Designing a minibinder against a Thermofilum PadR domain protein

The target is a protein from Thermofilum that contains the N-terminal domain of a PadR transcription regulator. Its site is a largely helical surface with an adjoining loop, where nonpolar side chains lie beside arginines. The binder has 63 residues and meets this surface with two helices.

Target sequence: MHIFMGRFAKNPLTLTILSLLRRRPMTGIEIIEEIEAMTLGFWKPSPGAVYPTLKLLEKNGLVRHEEKGWQKVYYLTDKGRLELEKMCMPGQPETLEDVLSIIEGYVEYLKESGLALKVSAESREKLKKIVEELAKLSSSAQ

Starting binder sequence: SREELLSDLNLIFATSEIAIEKYAEKGENADSEEAKEDAERFPAFLNEQTKKAADILEEMEKQ

In silico complex, binder last:
């Protein structure tokens, strides 16, 4: 479940918070409660995870807050909406580091999923060819 | 809009992925009664998430 999650899902709490705020403004407590409700209690993020994430998103201009009485109500900014759209649409990797991260994600999935335990002869040959091509790229970087 | 539907679909995907991970972690440490309760609740949760995703995909086809 992480083939496309290597880069985009490294912080799924970020994706979730931005997606919730796109639907409506929320306090930090409302965000926690909504995630718990949506997942039938299987996921209840801690305030120690949610509030620092909100501060980081605010520092990057993706969310803002307004004080309404004694509560902070968080809103998605226009920049946050655009960034969320990039997370929700398949994008092309822009840098070598992006491509390498995606490749690492696929390798991690193969190791964790057990798919590599019963590899057909055809799949093994494909794997050998991929390794050969990667080695060529590494040796030609000079 | 299509972007809003994609965002909703990705929200379902992200929350489902984390819920699956938490379910697996909890199962390693759950007692027998907790494990039984979770085994009853988790398939219902997955079915609900599947239905939500299917509804979004159907709506996207209309656009």
């Amino acid at each position: 479940m992480h083939i496309f999650m290597g880069r985009f899902a490294k912080n799924p709490l970020t994706l979730t918070i931005l997606s919730l705020l796109r639907r409506r403004p929320m306090t930090g407590i409302e965000i926690i409660e909504e995630i718990e409700a949506m997942t039938l209690g299987f996921w209840k993020p801690s305030p120690g995870a949610v509030y620092p994430t909100l501060k980081l998103l605010e520092k990057n201009g993706l969310v803002r807050h307004e004080e309404k009485g004694w509560q902070k109500v968080y809103y998605l900014t226009d920049k946050g909406r655009l960034e969320l759209e990039k997370m929700c649409m398949p994008g092309q990797p822009e840098t070598l580091e992006d491509v390498l991260s995606i490749i690492e994600g696929y390798v991690e999935y193969l190791k964790e999923s057990g798919l590599a335990l019963k590899v057909s002869a055809e799949s093994r040959e494909k794997l050998k060819k991929i390794v050969e091509e990667l080695a060529k790229l590494s040796s030609s970087a000079q | 809009s299509r972007e809003e539907l994609l965002s909703d679909l990705n929200l379902i995907f992200a929350t489902s992925e984390i819920a699956i991970e938490k379910y697996a972690e909890k199962g390693e440490n759950a007692d027998s009664e907790e494990a039984k309760e979770d085994a009853e609740r988790f398939p219902a949760f997955l079915n609900e998430q599947t239905k939500k995703a299917a509804d979004i995909l159907e709506e996207m086809e209309k656009q």

Nothing here has been tested at the bench, and all structures and outcomes are computed predictions. Each design makes two replacements in the best design so far, initially the starting binder, and is compared with it.

Design 1 makes p.Leu11Val and p.Thr15Asn in the first helix. Binder Leu11 lies against target Thr16, Ser19, Leu20 and Met38, and Thr15 against target Thr39. The design underperforms in silico and has no reliable pose. Valine has less reach than leucine, and asparagine lacks threonine's methyl group, so either may weaken the fit.

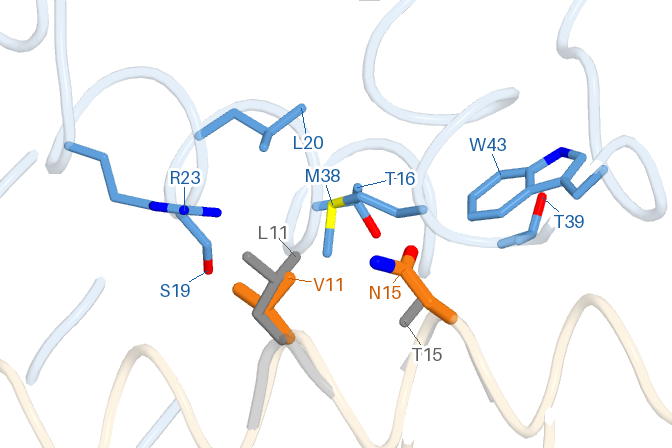
Replacements p.Leu11Val and p.Thr15Asn near target Thr16, Ser19, Met38 and Thr39, with old side chains gray, new ones orange and target residues blue. These views use one predicted model apiece and draw its polar contacts as dashes; only those that persist from model to model count as bonds in the text.

Design 2 combines p.Glu3Gln and p.Thr15Asp. Binder Glu3 only grazes target Glu85, while Thr15 rests on target Thr39. This pair ranks lower, and its placement is uncertain. Both unfavorable designs put a more polar residue at position 15, which suggests a cost to burying one there.

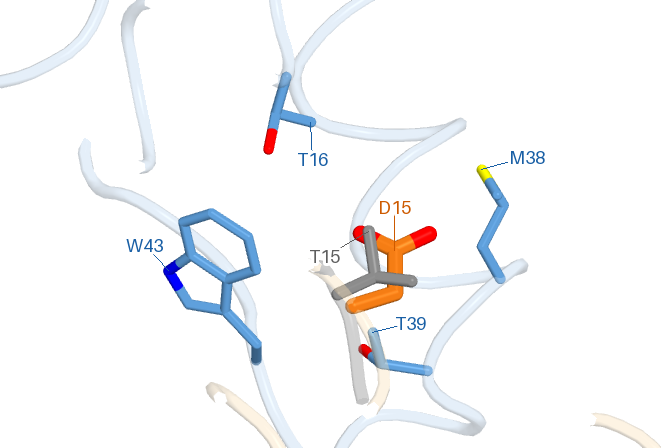
Replacement p.Thr15Asp among target Thr16, Met38, Thr39 and Trp43.

Design 3 carries p.Glu3Met and p.Glu4Asp, where the binder's two glutamates lightly touch target Glu85 and Arg22, respectively. It is superior by the score, and both replacements are carried forward. Met3 settles against target Glu85 and Cys88, and Asp4 forms a salt bridge with Arg22. Binder Asp8 also pairs with target Arg23, and Thr15 reaches target Trp43. Removing an acid beside another acid and improving charge pairing could both contribute.

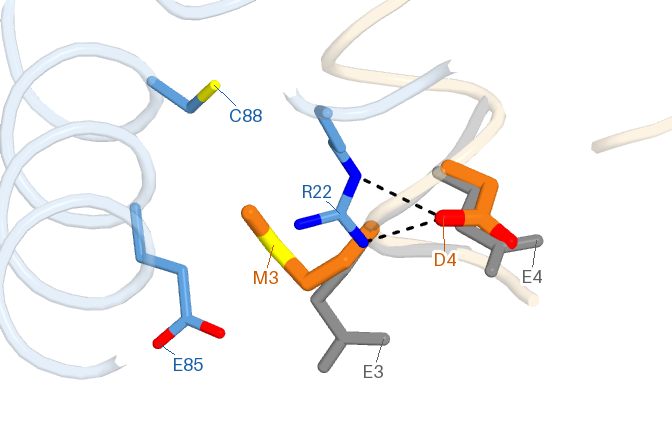
Replacements p.Glu3Met and p.Glu4Asp with target Arg22, Glu85 and Cys88.

Design 4 introduces p.Phe13Leu and p.Arg41Gly. Binder Phe13 contacts target Pro93 and Ile102. Arg41, in the second helix, hydrogen-bonds to the backbone of target Leu40 and leans on target Phe42. The result is inferior by the score, with no dependable pose. Glycine cannot make that side-chain bond and tends to loosen helices, though the lost aromatic ring may matter too.

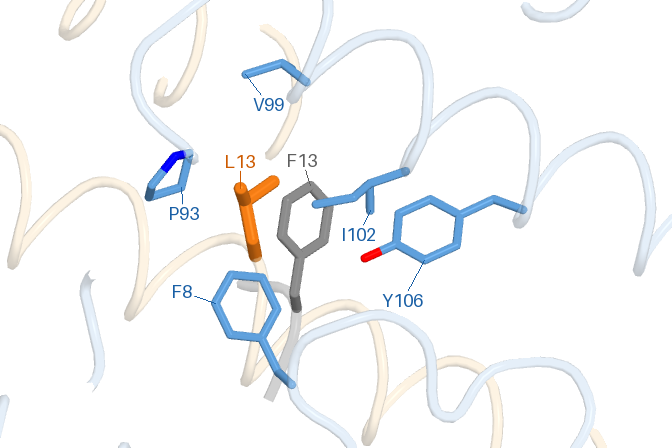
Replacement p.Phe13Leu near target Phe8, Pro93 and Ile102.

Design 5 makes p.Glu40Ser and p.Ala44Val at second-helix positions with no persistent target contact. The ranking is essentially unchanged, and neither is kept. Although the binder shifts, the new side chains also stay clear of the target, which probably explains the indifference.

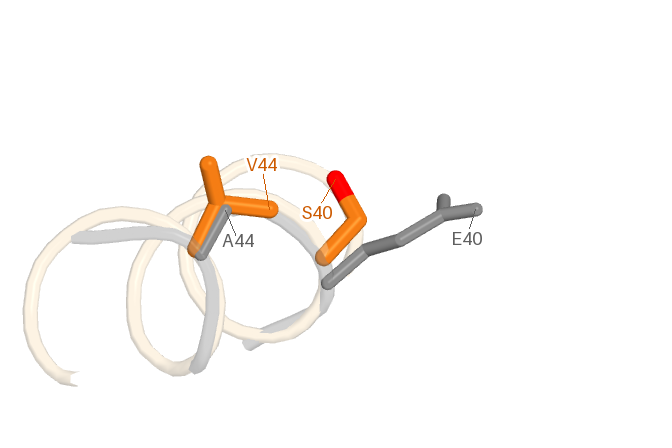
Replacements p.Glu40Ser and p.Ala44Val, with no target residue near enough to draw.

Design 6 pairs p.Pro43Met with p.Asn47Trp. Binder Pro43 touches target Val119, and Asn47 skims target Lys126, Leu127 and Ile130. The design scores about level and is set aside. Met43 reaches target Leu110, Leu115, Val119 and Leu127, while Trp47 lies along Lys126 and Ile130. Among other changes, binder Leu11, Ala19 and Asp38 lose contacts, so gains in one region may be offset in another.

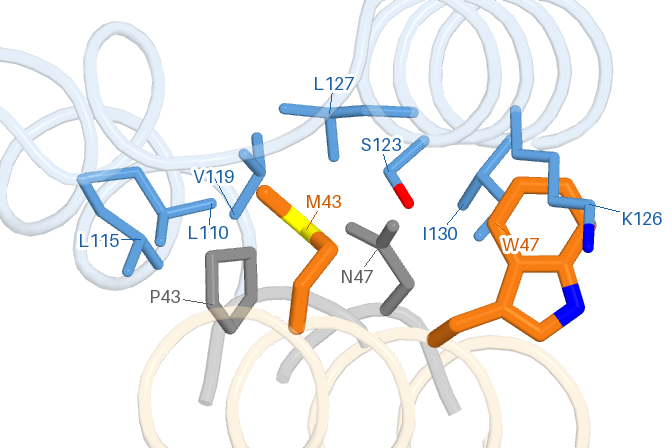
Replacements p.Pro43Met and p.Asn47Trp near target Leu115, Val119, Lys126 and Ile130.

Design 7 tries p.Asp4Tyr and p.Ala19Phe. Binder Asp4 holds a salt bridge to target Arg22, and Ala19 sits against target Thr39. It ranks far lower, and the complex cannot be modelled with confidence. Tyrosine gives up the charge, and phenylalanine may crowd a space suited to a methyl group.

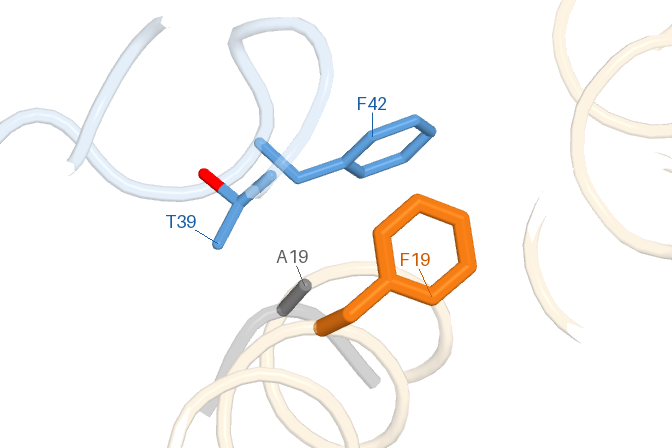
Replacement p.Ala19Phe beside target Thr39 and Phe42.

Design 8 makes p.Ala19Met and p.Ile20Met. Binder Ala19 adjoins target Thr39, and Ile20 meets target Tyr106 and Tyr109. The pair underperforms in silico, leaving the pose unresolved. Even a flexible side chain may be too large at position 19, but the change at 20 could also be responsible.

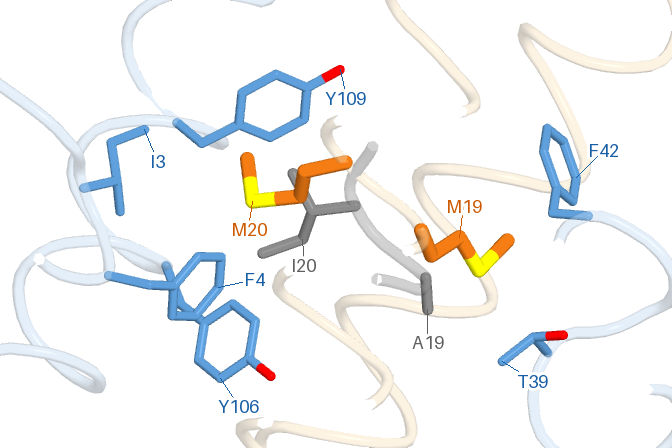
Replacements p.Ala19Met and p.Ile20Met near target Thr39, Phe42, Tyr106 and Tyr109.

Design 9 combines p.Asp38Gly and p.Met60Ala in the second helix. Binder Asp38 rests against target Phe42, whereas Met60 just brushes target Glu94. The score is inferior, and no trustworthy pose emerges. As in design 4, a glycine removes a side chain beside the target's ring and may destabilize the helix.

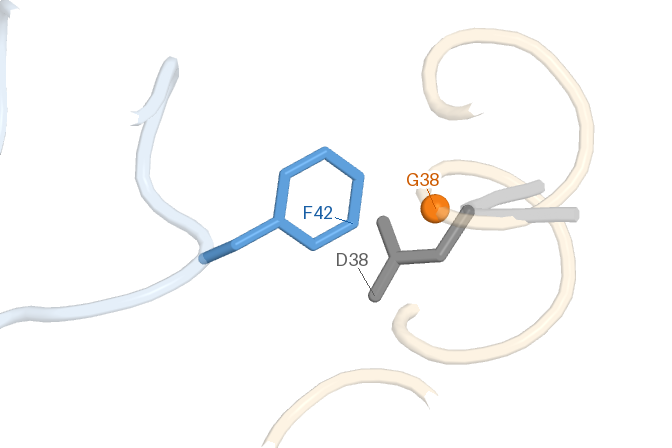
Replacement p.Asp38Gly next to target Phe42.

Design 10 introduces p.Ser1Asp and p.Ala14Leu. Binder Ser1, at the chain's tip, grazes target Arg22, and Ala14 makes faint contact with target Pro12, Leu15 and Thr16. It ranks about the same and is not retained. Asp1 finds no steady partner, while Leu14 presses against target Phe8, Pro12, Leu15 and Thr16. The binder shifts, separating Leu11 from target Leu20 and Thr15 from target Trp43, which may cancel any benefit.

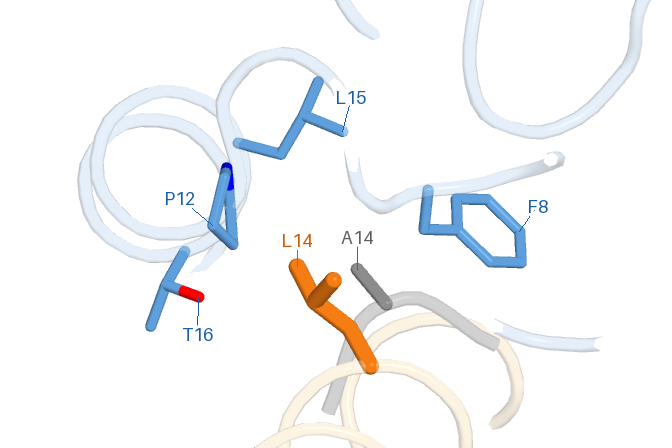
Replacement p.Ala14Leu among target Phe8, Pro12, Leu15 and Thr16.

Design 11 carries p.Met3Asp and p.Asn10Gln. Binder Met3 contacts target Glu85 and Cys88, while Asn10 touches target Cys88 and hydrogen-bonds to Gln92. This design ranks lower, without a credible pose. Aspartate returns a negative charge to the vicinity of Glu85, and the longer glutamine may misplace the amide.

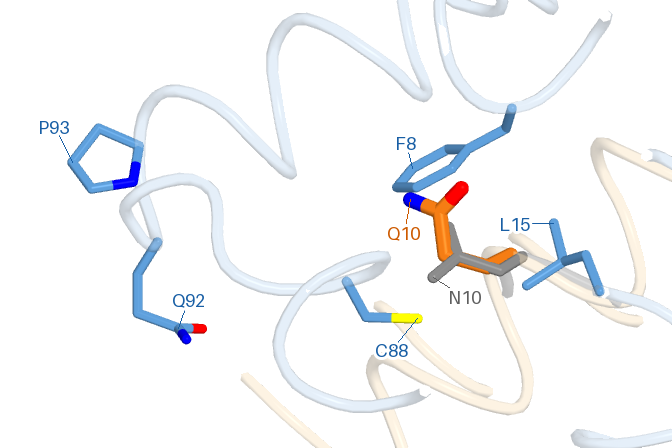
Replacement p.Asn10Gln near target Phe8, Cys88 and Gln92.

Design 12 makes p.Ala14Val and p.Glu48Met. Binder Ala14 lightly touches target Pro12, Leu15 and Thr16, and Glu48 has a salt bridge to target Lys126. It outperforms the best design so far in silico, and both replacements are kept. In a shifted pose, Val14 fits against target Pro12 and Leu15, and Met48 against target Leu40. Binder Thr15 gains target Met38, while Leu11 leaves target Leu20 and Ala19 leaves target Thr39. The added nonpolar packing plausibly outweighs the lost bridge, though the two contributions cannot be separated.

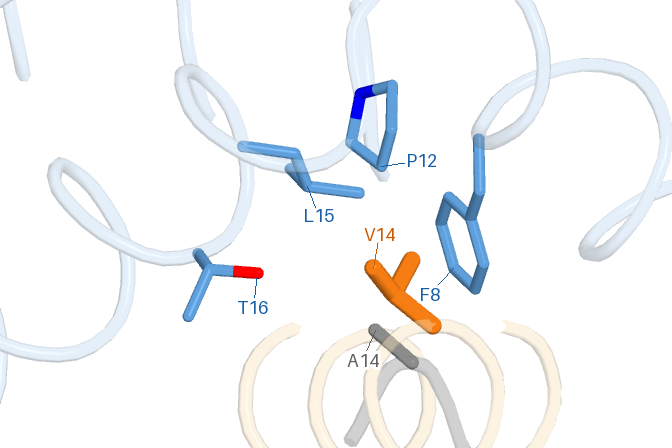
Replacement p.Ala14Val with target Phe8, Pro12, Leu15 and Thr16.

Design 13 tries p.Leu9Asp and p.Leu11Val. Binder Leu9 has no lasting target contact, while Leu11 lies against target Thr16, Ser19 and Met38. The design is inferior by the score. Asp9 hardly reaches target His2, and Val11 only skims target Ser19, Arg23 and Met38, which binder Thr15 no longer touches. Together with design 1, this suggests that position 11 needs leucine's length.

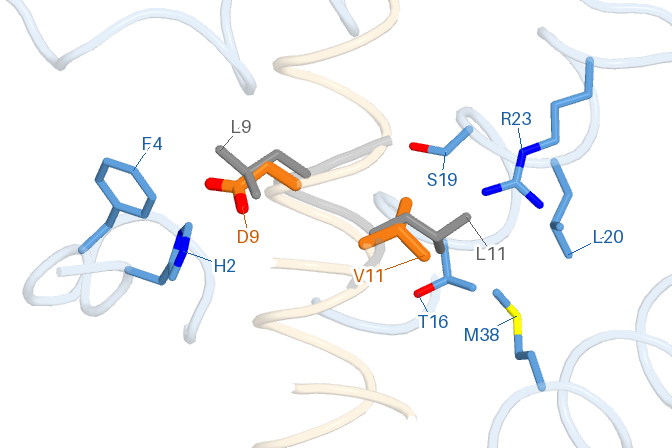
Replacements p.Leu9Asp and p.Leu11Val near target His2, Ser19, Arg23 and Met38.

Design 14 pairs p.Phe13Met with p.Phe45Glu. Binder Phe13 now contacts target Phe4, and Phe45 covers target Thr39, Leu40 and Phe42. It underperforms by a wide margin in silico, and its position on the target is unclear. Placing a charge against this mostly nonpolar patch is probably costly, and the loss of the ring at 13 may add to it.

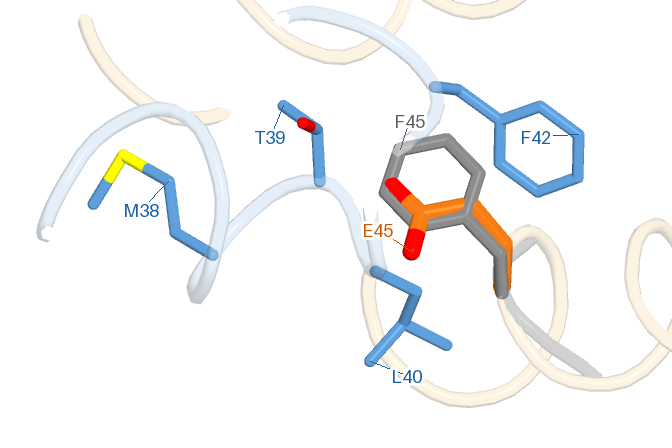
Replacement p.Phe45Glu facing target Met38, Thr39, Leu40 and Phe42.

Design 15 introduces p.Asn10Ile and p.Ile18Tyr. Binder Asn10 touches target Phe8 and Cys88, hydrogen-bonding to the latter's backbone, and Ile18 meets target Pro12 and Trp43. The ranking falls steeply. Ile10 still touches Cys88 but loses Phe8 and the hydrogen bond. Tyr18 keeps the same neighbors, while binder Thr15 loses target Met38. The missing bond and the bulkier ring are both plausible causes.

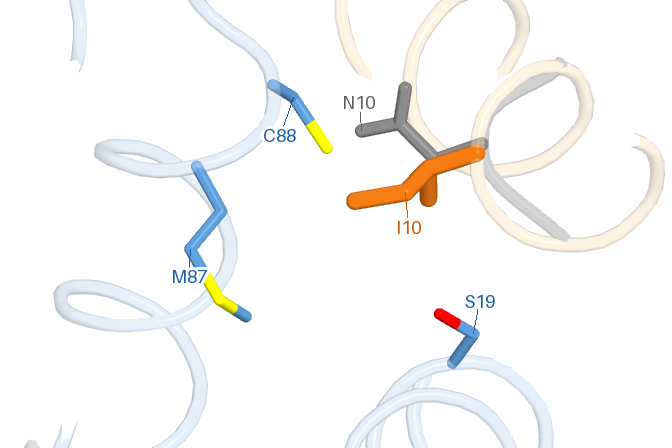
Replacement p.Asn10Ile near target Ser19, Met87 and Cys88.

Design 16 makes p.Ile18Val and p.Phe42Leu. Binder Ile18 contacts target Pro12 and Trp43, and the binder's Phe42 meets the target's own Phe42. The score holds roughly steady, so the pair is not adopted. Both smaller side chains keep their partners, with some rearrangement nearby, suggesting that these positions tolerate modest nonpolar trimming.

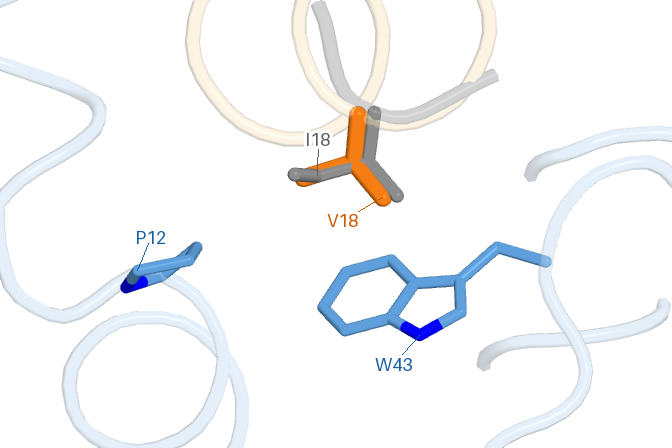
Replacement p.Ile18Val beside target Pro12 and Trp43.

Design 17 combines p.Ser7Ile and p.Ile18Val. Binder Ser7 only brushes target Ser19, Arg22, Leu84 and Cys88, and Ile18 lies against target Pro12 and Trp43. It is far superior by the score, and both replacements are carried forward. Ile7 nestles against Arg22, Leu84 and Cys88, while Val18 keeps its neighbors. Salt bridges appear from binder Asp4 to target Arg81 and from binder Asp8 to target Arg22. Filling a loosely occupied hollow may steady these charge pairs, although neither replacement is tested alone.

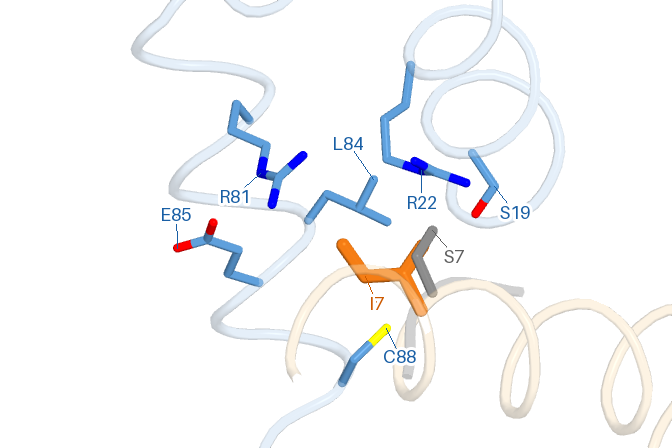
Replacement p.Ser7Ile among target Arg22, Arg81, Leu84 and Cys88.

Design 18 carries p.Ser16Thr and p.Phe42Leu. Binder Ser16 has no consistent target contact, and binder Phe42 touches target Phe42. It performs comparably in silico and is not kept. Thr16 remains unengaged, and Leu42 preserves the contact. Binder Ala19 and Lys22 also reach target Phe42, while Glu17 loses target Met5. Again, leucine seems an adequate substitute for the ring.

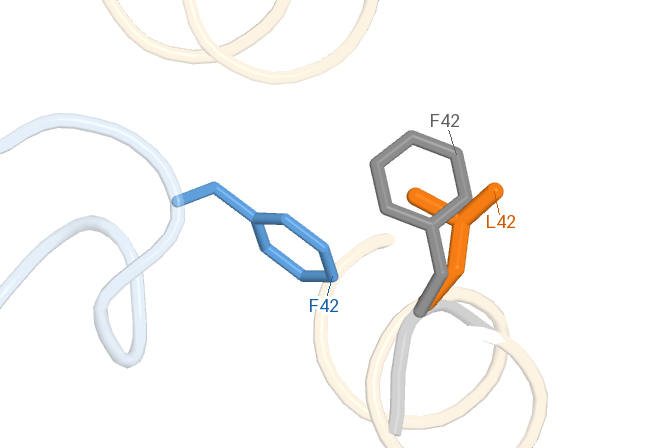
Replacement p.Phe42Leu against target Phe42.

The best design overall is design 17, which ranks far higher than the start and has a confidently predicted interface. It contains p.Glu3Met, p.Glu4Asp, p.Ser7Ile, p.Ala14Val, p.Ile18Val and p.Glu48Met.

Final binder sequence: SRMDLLIDLNLIFVTSEVAIEKYAEKGENADSEEAKEDAERFPAFLNMQTKKAADILEEMEKQ

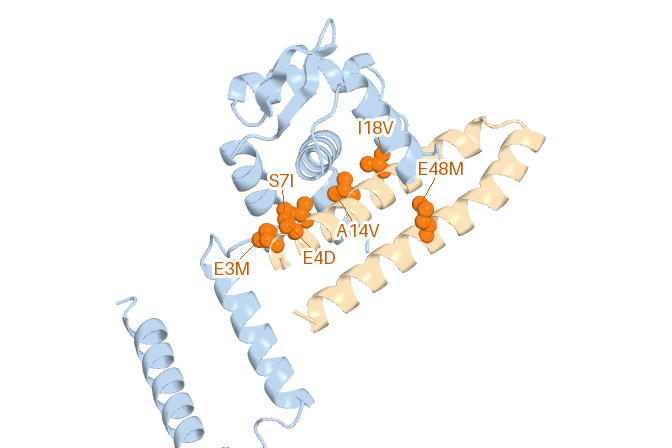
The final complex, with the target pale blue, the binder pale orange and side chains that differ from the start as orange spheres.

Because replacements come in pairs, the preferences of individual positions remain inferences. Along the binder's first helix, the predictions favor a stripe of aliphatic side chains: Met3 by target Glu85 and Met89, Ile7 by Leu84 and Cys88, Leu11 by Thr16, Ser19 and Met38, Val14 by Pro12 and Leu15, and valine or isoleucine at 18 by Trp43. Beside this stripe, they favor binder Asp4 and Asp8 opposite target Arg22, Arg23 and Arg81. They also support keeping binder Asn10 near target Cys88, Phe13 near Phe8 and Thr15 near Trp43.

On the second helix, the predictions favor covering target Thr39, Leu40 and Phe42 with nonpolar residues: Phe45, Met48 and phenylalanine or leucine at 42. Binder Asp38 also contacts the target's ring, and binder Arg41 adds a hydrogen bond to the target's backbone.

The predictions argue against shortening binder position 11, making 15 more polar, enlarging 19, placing tyrosine at 4 or 18, putting an acid at 3 or 45, or introducing glycine at 38 or 41. Extra bulk toward the target's C-terminal region brings no net computed gain. What the predictions favor is closely sized nonpolar packing, bordered by acids that meet the target's arginines.